# A nanobody against the helix and strand of a Bacillus DUF2642 protein

Target, a DUF2642 domain-containing protein from Bacillus: MSNEQVNLFSIIDAYVYQSFSSIIGEMVVVQTTQGSLRGVLKTVMPDHLVVEISNRPFYIRTTEVVWVSPE

Starting nanobody: DVQLVESGGGSVQAGGSLRLSCAASGKTSSIFAMGWFRQAPGKEREGVAAGITSSGTTYYADSVKGRFTVSLDNAENTVYLQMNSLKPEDTALYYCAATSAIPVPRYIFANFQYWGQGTQVTVSS

Computed backbone of the complex, before any changes:
């Protein structure tokens, strides 16, 4: 019914958001709807991730994220 | 690595119940989620149910919601699937699976990395 209903704070599952935060600093693969990226997870925000690849930041909207896997 | 061993499959008449169990061993501290998939003859493998190990949050395919319940016992590194009100369409090889990947919820079944051998569930009319 109204559980898991979208409001601004719960656009992404809060527990999944917290789980991404637990692996900040690790080398990860981020699968997006457009392809995958491999780099260090630097930042987790409700609306985006930042992955550093060869010292350059790549910004990935959370709505395009499929999964993040530590390596 | 992670090894998964299923048990509890079998044959049952429509309307019946079965309970599947799956024990994980090995590097289990890295597991983010455990769950169940199934593959019927001639069809693609599909996700059935999954649970997040740390929170106990559960997710279900629409076709089983209300009939199947996934549960986790973190102390035993075990996931269960209680299957009630079984239908012939539930006949499939059921796989236990686990992942260290962290999915966004609508893609909960997208990247499971560790797989059991499968246990057959047959539902006769």
């Amino acid at each position: 019914m109204s559980n898991e209903q979208v409001n601004l704070f719960s656009i992404i599952d809060a527990y999944v958001y917290q789980s991404f935060s637990s692996i900040i600093g690790e080398m990860v693969v981020v699968q997006t709807t457009q392809g995958s990226l491999r780099g260090v997870l630097k930042t987790v925000m409700p609306d985006h991730l930042v992955v550093e690849i060869s010292n350059r930041p790549f910004y990935i909207r959370t709505t395009e994220v499929v999964w993040v896997s530590p390596e | 690595d992670v090894q998964l061993v299923e048990s509890g499959g079998g044959s049952v008449q429509a309307g019946g119940s079965l309970r599947l169990s799956c024990a994980a061993s090995g590097k289990t501290s890295s597991i983010f989620a455990m769950g169940w998939f199934r593959q019927a003859p001639g069809k693609e493998r599909e996700g059935v149910a999954a649970g997040i190990t740390s929170s106990g949050t559960t997710y279900y395919a629409d076709s089983v919601k209300g009939r199947f319940t996934v549960s986790l016992d973190n102390a035993e590194n075990t996931v269960y699937l209680q299957m009630n009100s079984l239908k012939p369409e539930d006949t499939a090889l059921y796989y236990c699976a686990a992942t260290s990947a962290i999915p966004v919820p609508r893609y909960i079944f997208a990247n499971f990395q560790y797989w059991g051998q499968g246990t057959q569930v047959t539902v006769s009319s």

The site combined a target helix, carrying Y15, V16, S19, F20 and I23, with a strand running from V66 to P70 and the loop residues D13, T33 and V65. The nanobody's CDR1 and CDR2 met the helix. Its CDR3 lay along the strand, where binder I102 and V104 made backbone hydrogen bonds to target V68 and V66.

Residues are numbered sequentially along each chain, without an antibody numbering scheme. All structures and binding effects here were computed, and none has been checked by experiment. Each variant was built on the best design so far, called the working design, and compared with it.

## CDR3 and the loops facing the helix

The first variant was P103→I/P105→Y. Binder P103 had only grazed target V16, V66 and W67, while P105 rested against D13 and V16. The pair was predicted to be a much weaker hit than the starting design. No reliable binding pose emerged, so there were no new contacts to examine and no way to divide the blame.

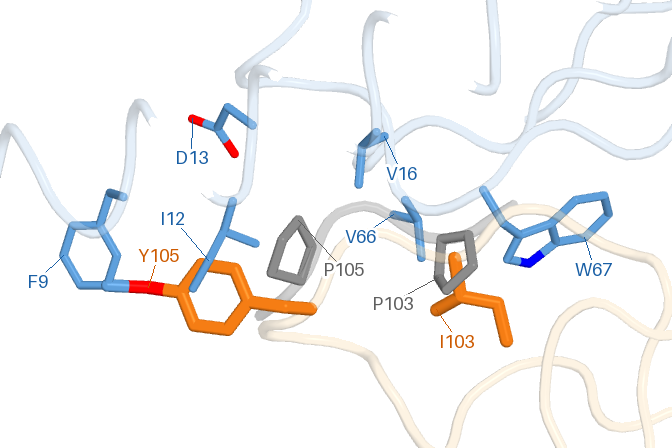
P103→I/P105→Y near target D13, V16, V66 and W67, with old side chains in gray, new ones in orange and target residues in blue. Each close-up shows one of several predicted models, with close polar atoms joined by dashes; the text goes by what most predictions agree on, which may be fewer bonds.

F32→Y added a hydroxyl to a CDR1 ring that lay against target S19. Modeling suggested that the binder lost affinity. The tyrosine reached both Y15 and S19 on the target, but binder P105 lost its contact with target D13. A small shift in how the nanobody sat may have outweighed the local gain.

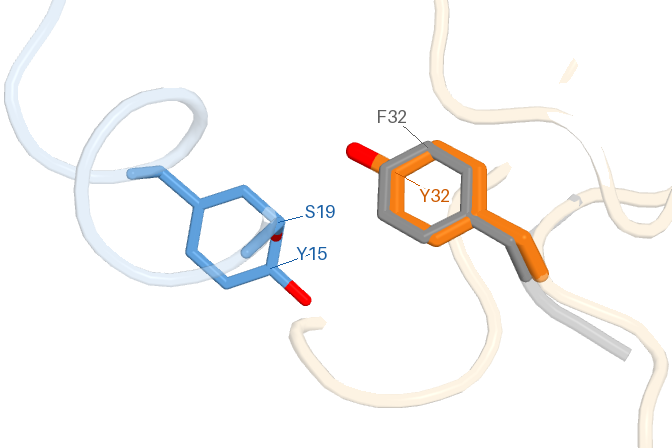
F32→Y beside target Y15 and S19.

F32→M/S100→Y changed that same ring along with a CDR3 serine that skimmed target S69 and P70. The predicted association was strongly disfavored relative to the working design. The complex could not be modeled with confidence, leaving it open whether the flexible methionine, the bulky tyrosine or both were responsible.

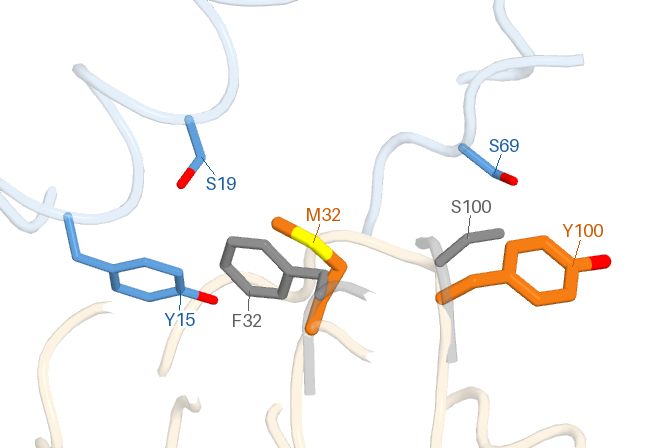
F32→M/S100→Y with target Y15, S19 and S69.

A101→W/P105→W put tryptophans in place of an alanine touching target S69 and the proline touching D13 and V16. This made for a far worse binder in the prediction. Again no dependable pose was found. Two large rings may have been too much for positions where small residues already reached the target.

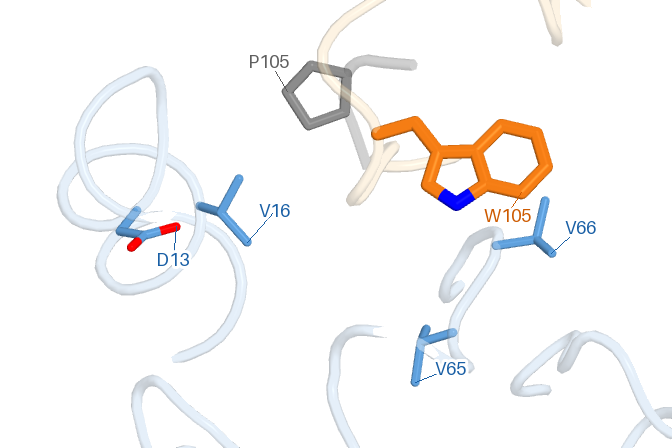
P105→W among target D13, V16, V65 and V66.

S55→I/P103→W replaced a CDR2 serine lying against target Y15 and the proline that brushed V16, V66 and W67. If tested, this variant would be expected to come out far behind the working design. Its placement on the target was uncertain, so contacts offered no explanation.

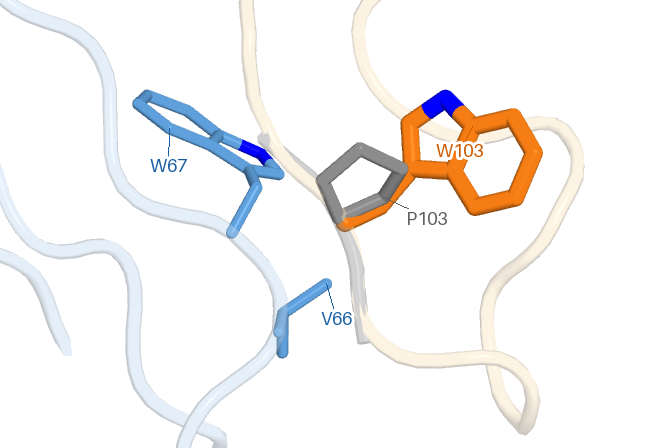
P103→W next to target V66 and W67.

F32→Y/P105→R altered the binder's contacts with target S19 and with D13 and V16. Per the model, it probably impaired recognition severely. An arginine near an aspartate might suggest a salt bridge, but no convincing pose formed. Because F32→Y alone had kept a pose, suspicion fell on the arginine. All three variants lacking P105 had now lost theirs, perhaps because proline's compact ring both shaped the loop and fitted against target V16.

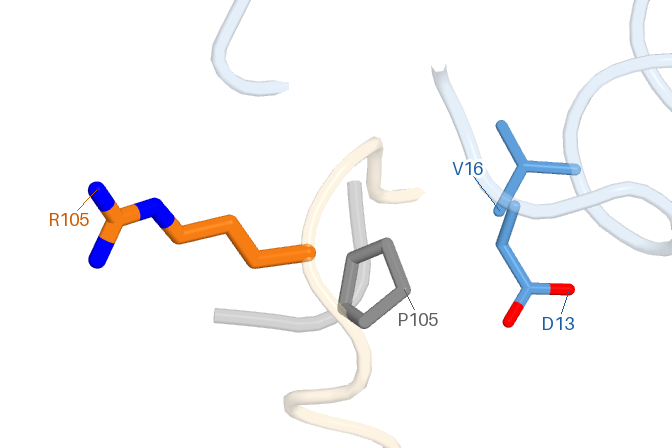
P105→R beside target D13 and V16.

## Along the strand at V66 and W67

P103→I/A110→S changed two CDR3 residues that made only glancing contact with target V66 and W67, and with V16 in the proline's case. The variant was predicted to be a much stronger hit, and it became the working design.

Binder I103 now packed against target W67, while S110 stayed as peripheral as the alanine had been. Isoleucine favors an extended backbone and offers a hydrophobic surface to a tryptophan ring, which could suit a loop running beside a strand. That was a plausible source of the gain, although neither replacement was tried alone. The result also suggested that the tyrosine at 105 had been the trouble in the first variant.

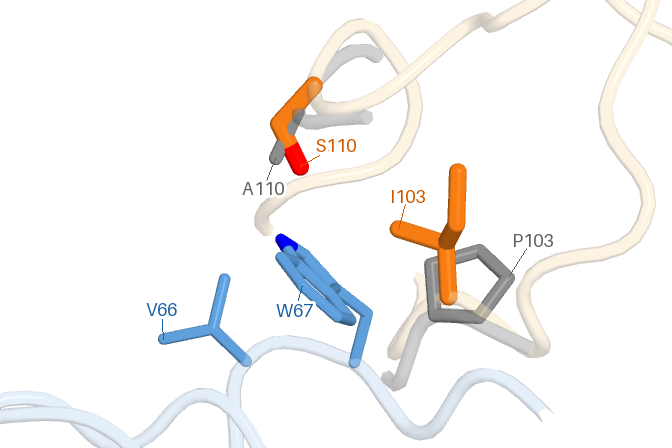
P103→I/A110→S alongside target V66 and W67.

Y59→W/Y107→S exchanged a CDR2 tyrosine that just reached target D13 and a CDR3 tyrosine that lay on V66. Modeling suggested a large loss of affinity. W59 found no lasting contact and S107 hardly met V66. Binder R106 gained hydrogen bonds to the backbone of target T63 and V65, but these did not compensate. Uncovering the hydrophobic valine was a likely cost, though the tryptophan may have contributed.

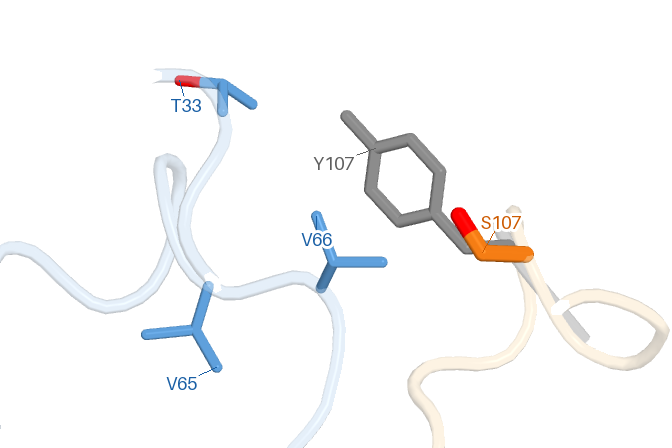
Y107→S near target T33, V65 and V66.

## Around the helix and target S69

S54→Y enlarged a CDR2 residue that had no consistent contact with the target. Association was predicted to be disfavored relative to the working design. Yet the tyrosine packed against target Y15 and hydrogen bonded to both its backbone and S19. These contacts did not explain the loss. Fitting the ring may have strained the loop, or burying its hydroxyl may have cost more than the bonds repaid.

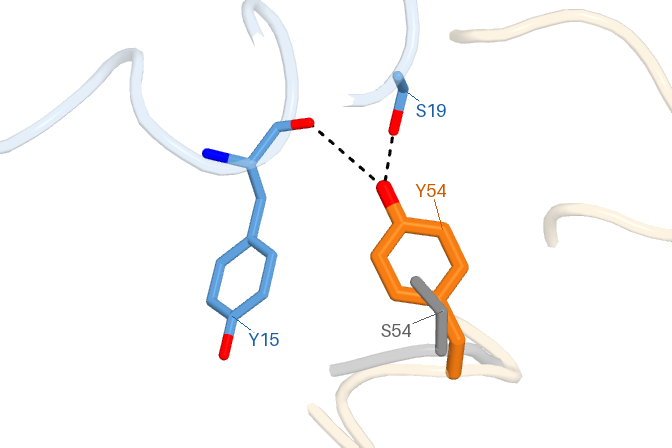
S54→Y with target Y15 and S19.

F32→Y then returned in the updated background, where the phenylalanine leaned on target Y15. This time it made for an essentially unchanged binder in the model, and F32 was kept. The tyrosine lay against target S19 instead, apparently trading one helix contact for another of similar value.

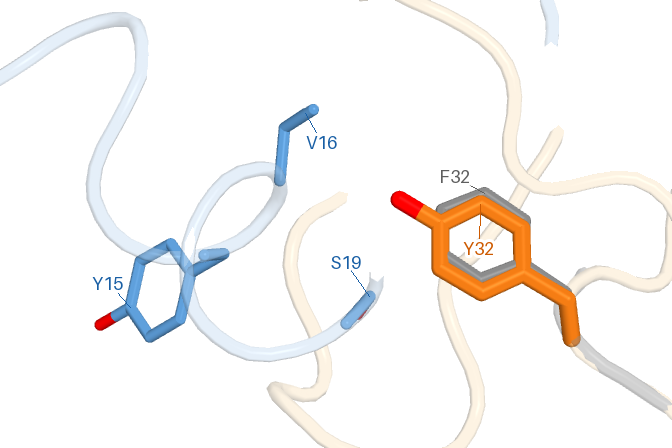
F32→Y near target Y15, V16 and S19.

In I52→L/I102→F, the first isoleucine had packed against target Y15 and the second against S19, F20 and I23. In a test, the variant would be expected to fall well behind the working design. L52 kept only a faint contact with Y15. F102 retained the helix contacts and the backbone bond to target V68, and also reached P70. Either the leucine's different branching loosened the fit, or the ring was too large for the space between helix and strand, or both.

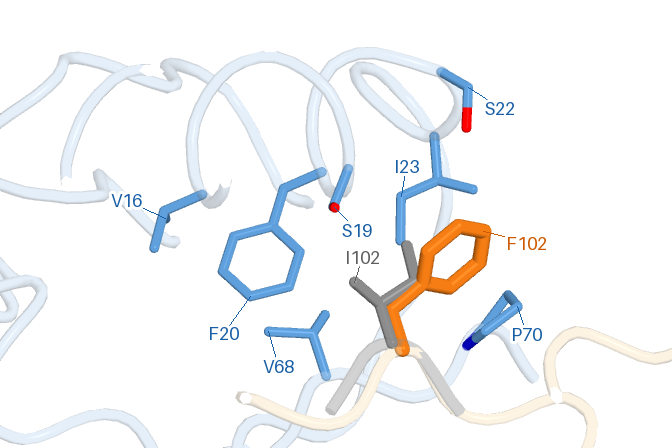
I102→F among target S19, F20, I23, V68 and P70.

A101→H replaced the methyl group resting on target S69. Per the model, this probably impaired recognition. The histidine touched W67 as well as S69, but binder I102 lost target I23 and binder Q113 lost a hydrogen bond to S69. The larger side chain seemed to win its contact by displacing its neighbors.

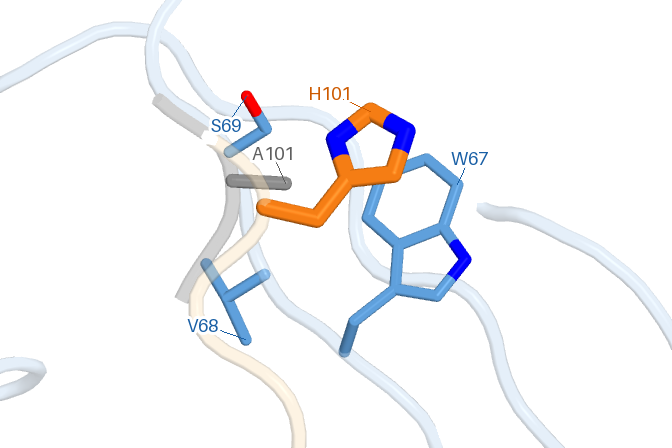
A101→H against target W67, V68 and S69.

F32→R/S54→G removed the ring on target Y15 and the CDR2 serine side chain that had no steady partner. The variant was predicted to be a stronger hit and was carried forward. R32 lightly brushed target Y15, S19, S22 and I23, and G54 just reached Y15. Such slight contacts explained little. Glycine may have let CDR2 settle more comfortably by the helix, but the two effects could not be separated.

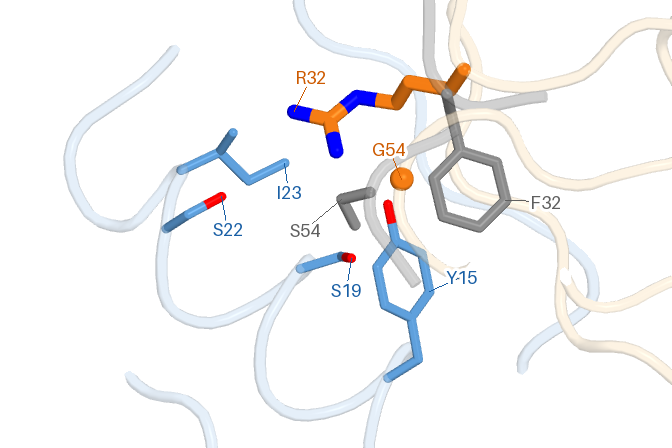
F32→R/S54→G along target Y15, S19, S22 and I23.

## CDR3 side chains flanking the strand

A101→R/Y107→H changed the residues lying on target S69 and V66. Modeling suggested that the binder lost much of its affinity. R101 touched W67 and S69, H107 still covered V66, and binder R106 gained a hydrogen bond to the backbone of target T63. The contacts gave no clear cause, although the result was consistent with position 101 having little room. Histidine also offered the valine a smaller, more polar ring.

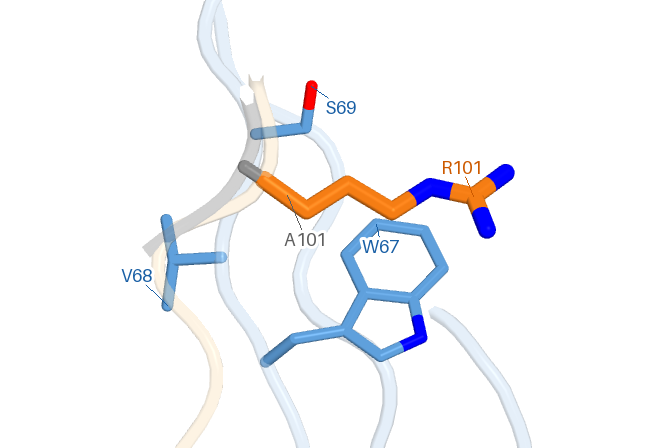
A101→R beside target W67, V68 and S69.

S110→F put a ring where the serine had skirted target V66 and W67. The modeled association was heavily disfavored compared with the working design. F110 did pack against V66, and binder A101 picked up target W67. With no other replacement involved, the result suggested that bulk at 110 disturbed the way CDR3 sat, despite the added hydrophobic contact.

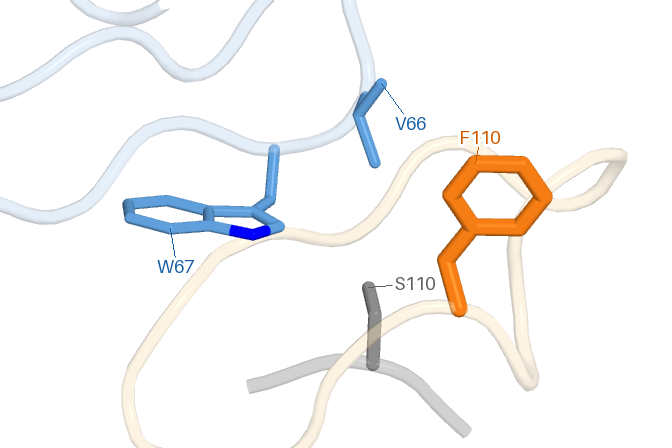
S110→F next to target V66 and W67.

S55→Y/S110→W enlarged both the serine against target Y15 and the one near V66 and W67. The prediction was a much worse binder. Y55 stayed on Y15 and W110 packed against V66. Elsewhere, binder A101 moved from target S69 to W67, V104 gained target F20, and Y107 gained target T33. This rearrangement fitted the idea of crowding at 110, though Y55 may have shared the blame.

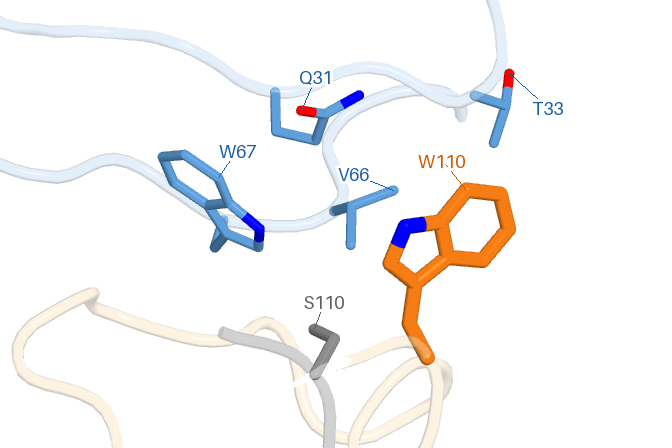
S110→W among target Q31, T33, V66 and W67.

## At target Y15 and V66

R32→Y replaced the arginine that loosely touched target Y15, S19, S22 and I23. If tested, it should come out ahead of the working design, according to the prediction, so it was adopted. Y32 packed against target Y15, plausibly exchanging a mobile chain's scattered contacts for a firmer one between rings. Tyrosine had not beaten phenylalanine earlier, but here it was compared with arginine, and with G54 present. Its value apparently depended on both the alternative and the surroundings.

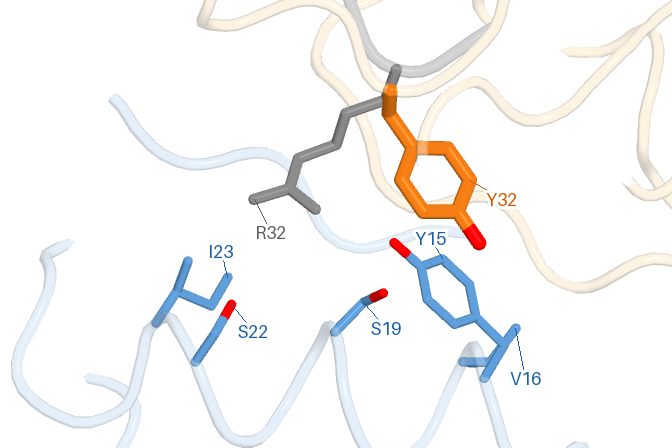
R32→Y facing target Y15, V16, S19, S22 and I23.

G54→Q restored a side chain where glycine had been just within reach of target Y15. Per the model, recognition probably suffered. The glutamine touched Y15 no more firmly. Together with the earlier tyrosine, this suggested that position 54 benefited from smallness or backbone freedom more than from reach.

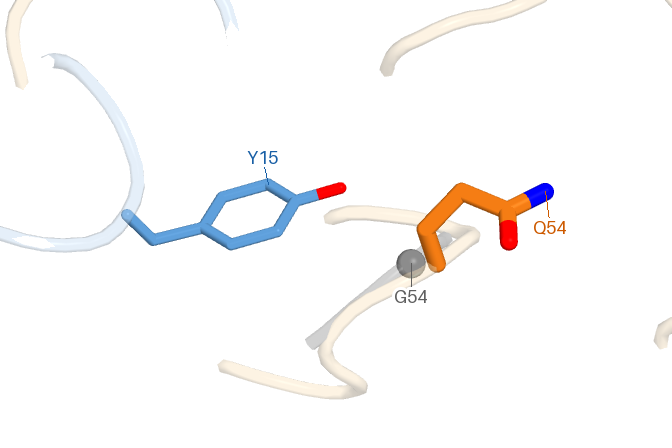
G54→Q beside target Y15.

G54→Q/Y107→K changed that glycine near target Y15 together with the tyrosine on V66. It was predicted to be a weaker hit than the working design. Q54 again only grazed Y15, and K107 still lay on V66, but binder V104 lost target V65 and binder P105 lost target V16. CDR3 may have loosened, though the glutamine had been unfavorable alone, so the lysine's share was unclear.

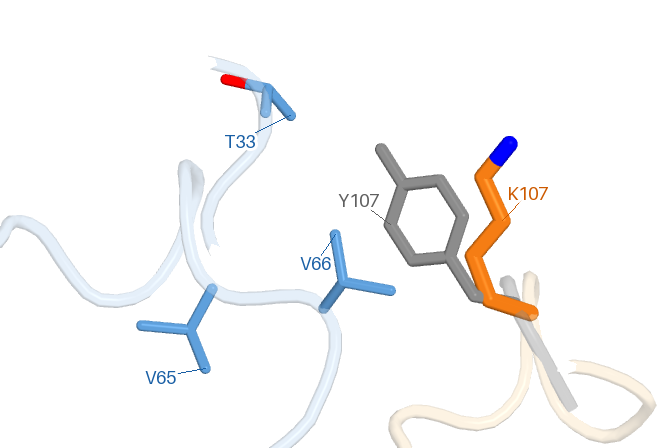
Y107→K near target T33, V65 and V66.

## What this target wants

The best design overall carried F32→Y/S54→G/P103→I/A110→S. It had a confidently modeled interface and was predicted to bind far better than the starting nanobody.

Final nanobody: DVQLVESGGGSVQAGGSLRLSCAASGKTSSIYAMGWFRQAPGKEREGVAAGITGSGTTYYADSVKGRFTVSLDNAENTVYLQMNSLKPEDTALYYCAATSAIIVPRYIFSNFQYWGQGTQVTVSS

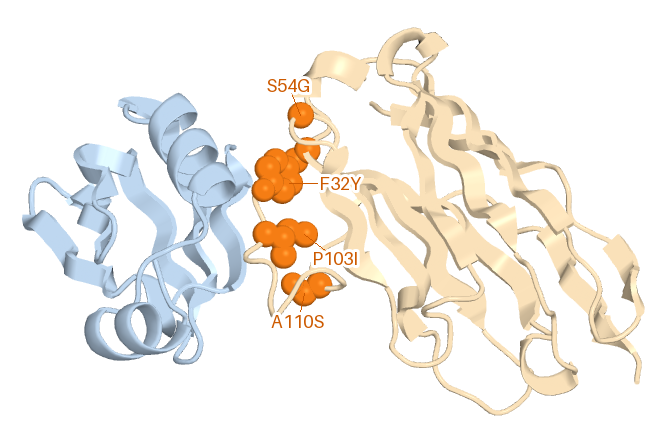
The final complex, with the target in pale blue, the binder in pale orange and side chains that differ from the start as orange spheres.

The predictions favored a CDR3 that paired with the target strand through branched hydrophobic residues. Binder I102 bonded to the backbone of target V68 and packed against S19, F20 and I23. I103 lay on target W67, and V104 bonded to the backbone of V66 while covering V65 and V66. Around this core, binder P105 met target D13 and V16, Y107 covered V66, N111 touched W67, and Q113 hydrogen bonded to S69.

On the helix, the favored arrangement surrounded target Y15 with an aromatic ring at binder position 32, isoleucine at 52 and serine at 55, with glycine at 54.

The predictions argued against large side chains at binder positions 54, 101 and 110, where single replacements did worse even when they added contacts. They also supported keeping P105, Y107 and the I52 and I102 pair, although that evidence came only from double replacements. In these models, a close fit along the strand counted for more than touching additional target residues.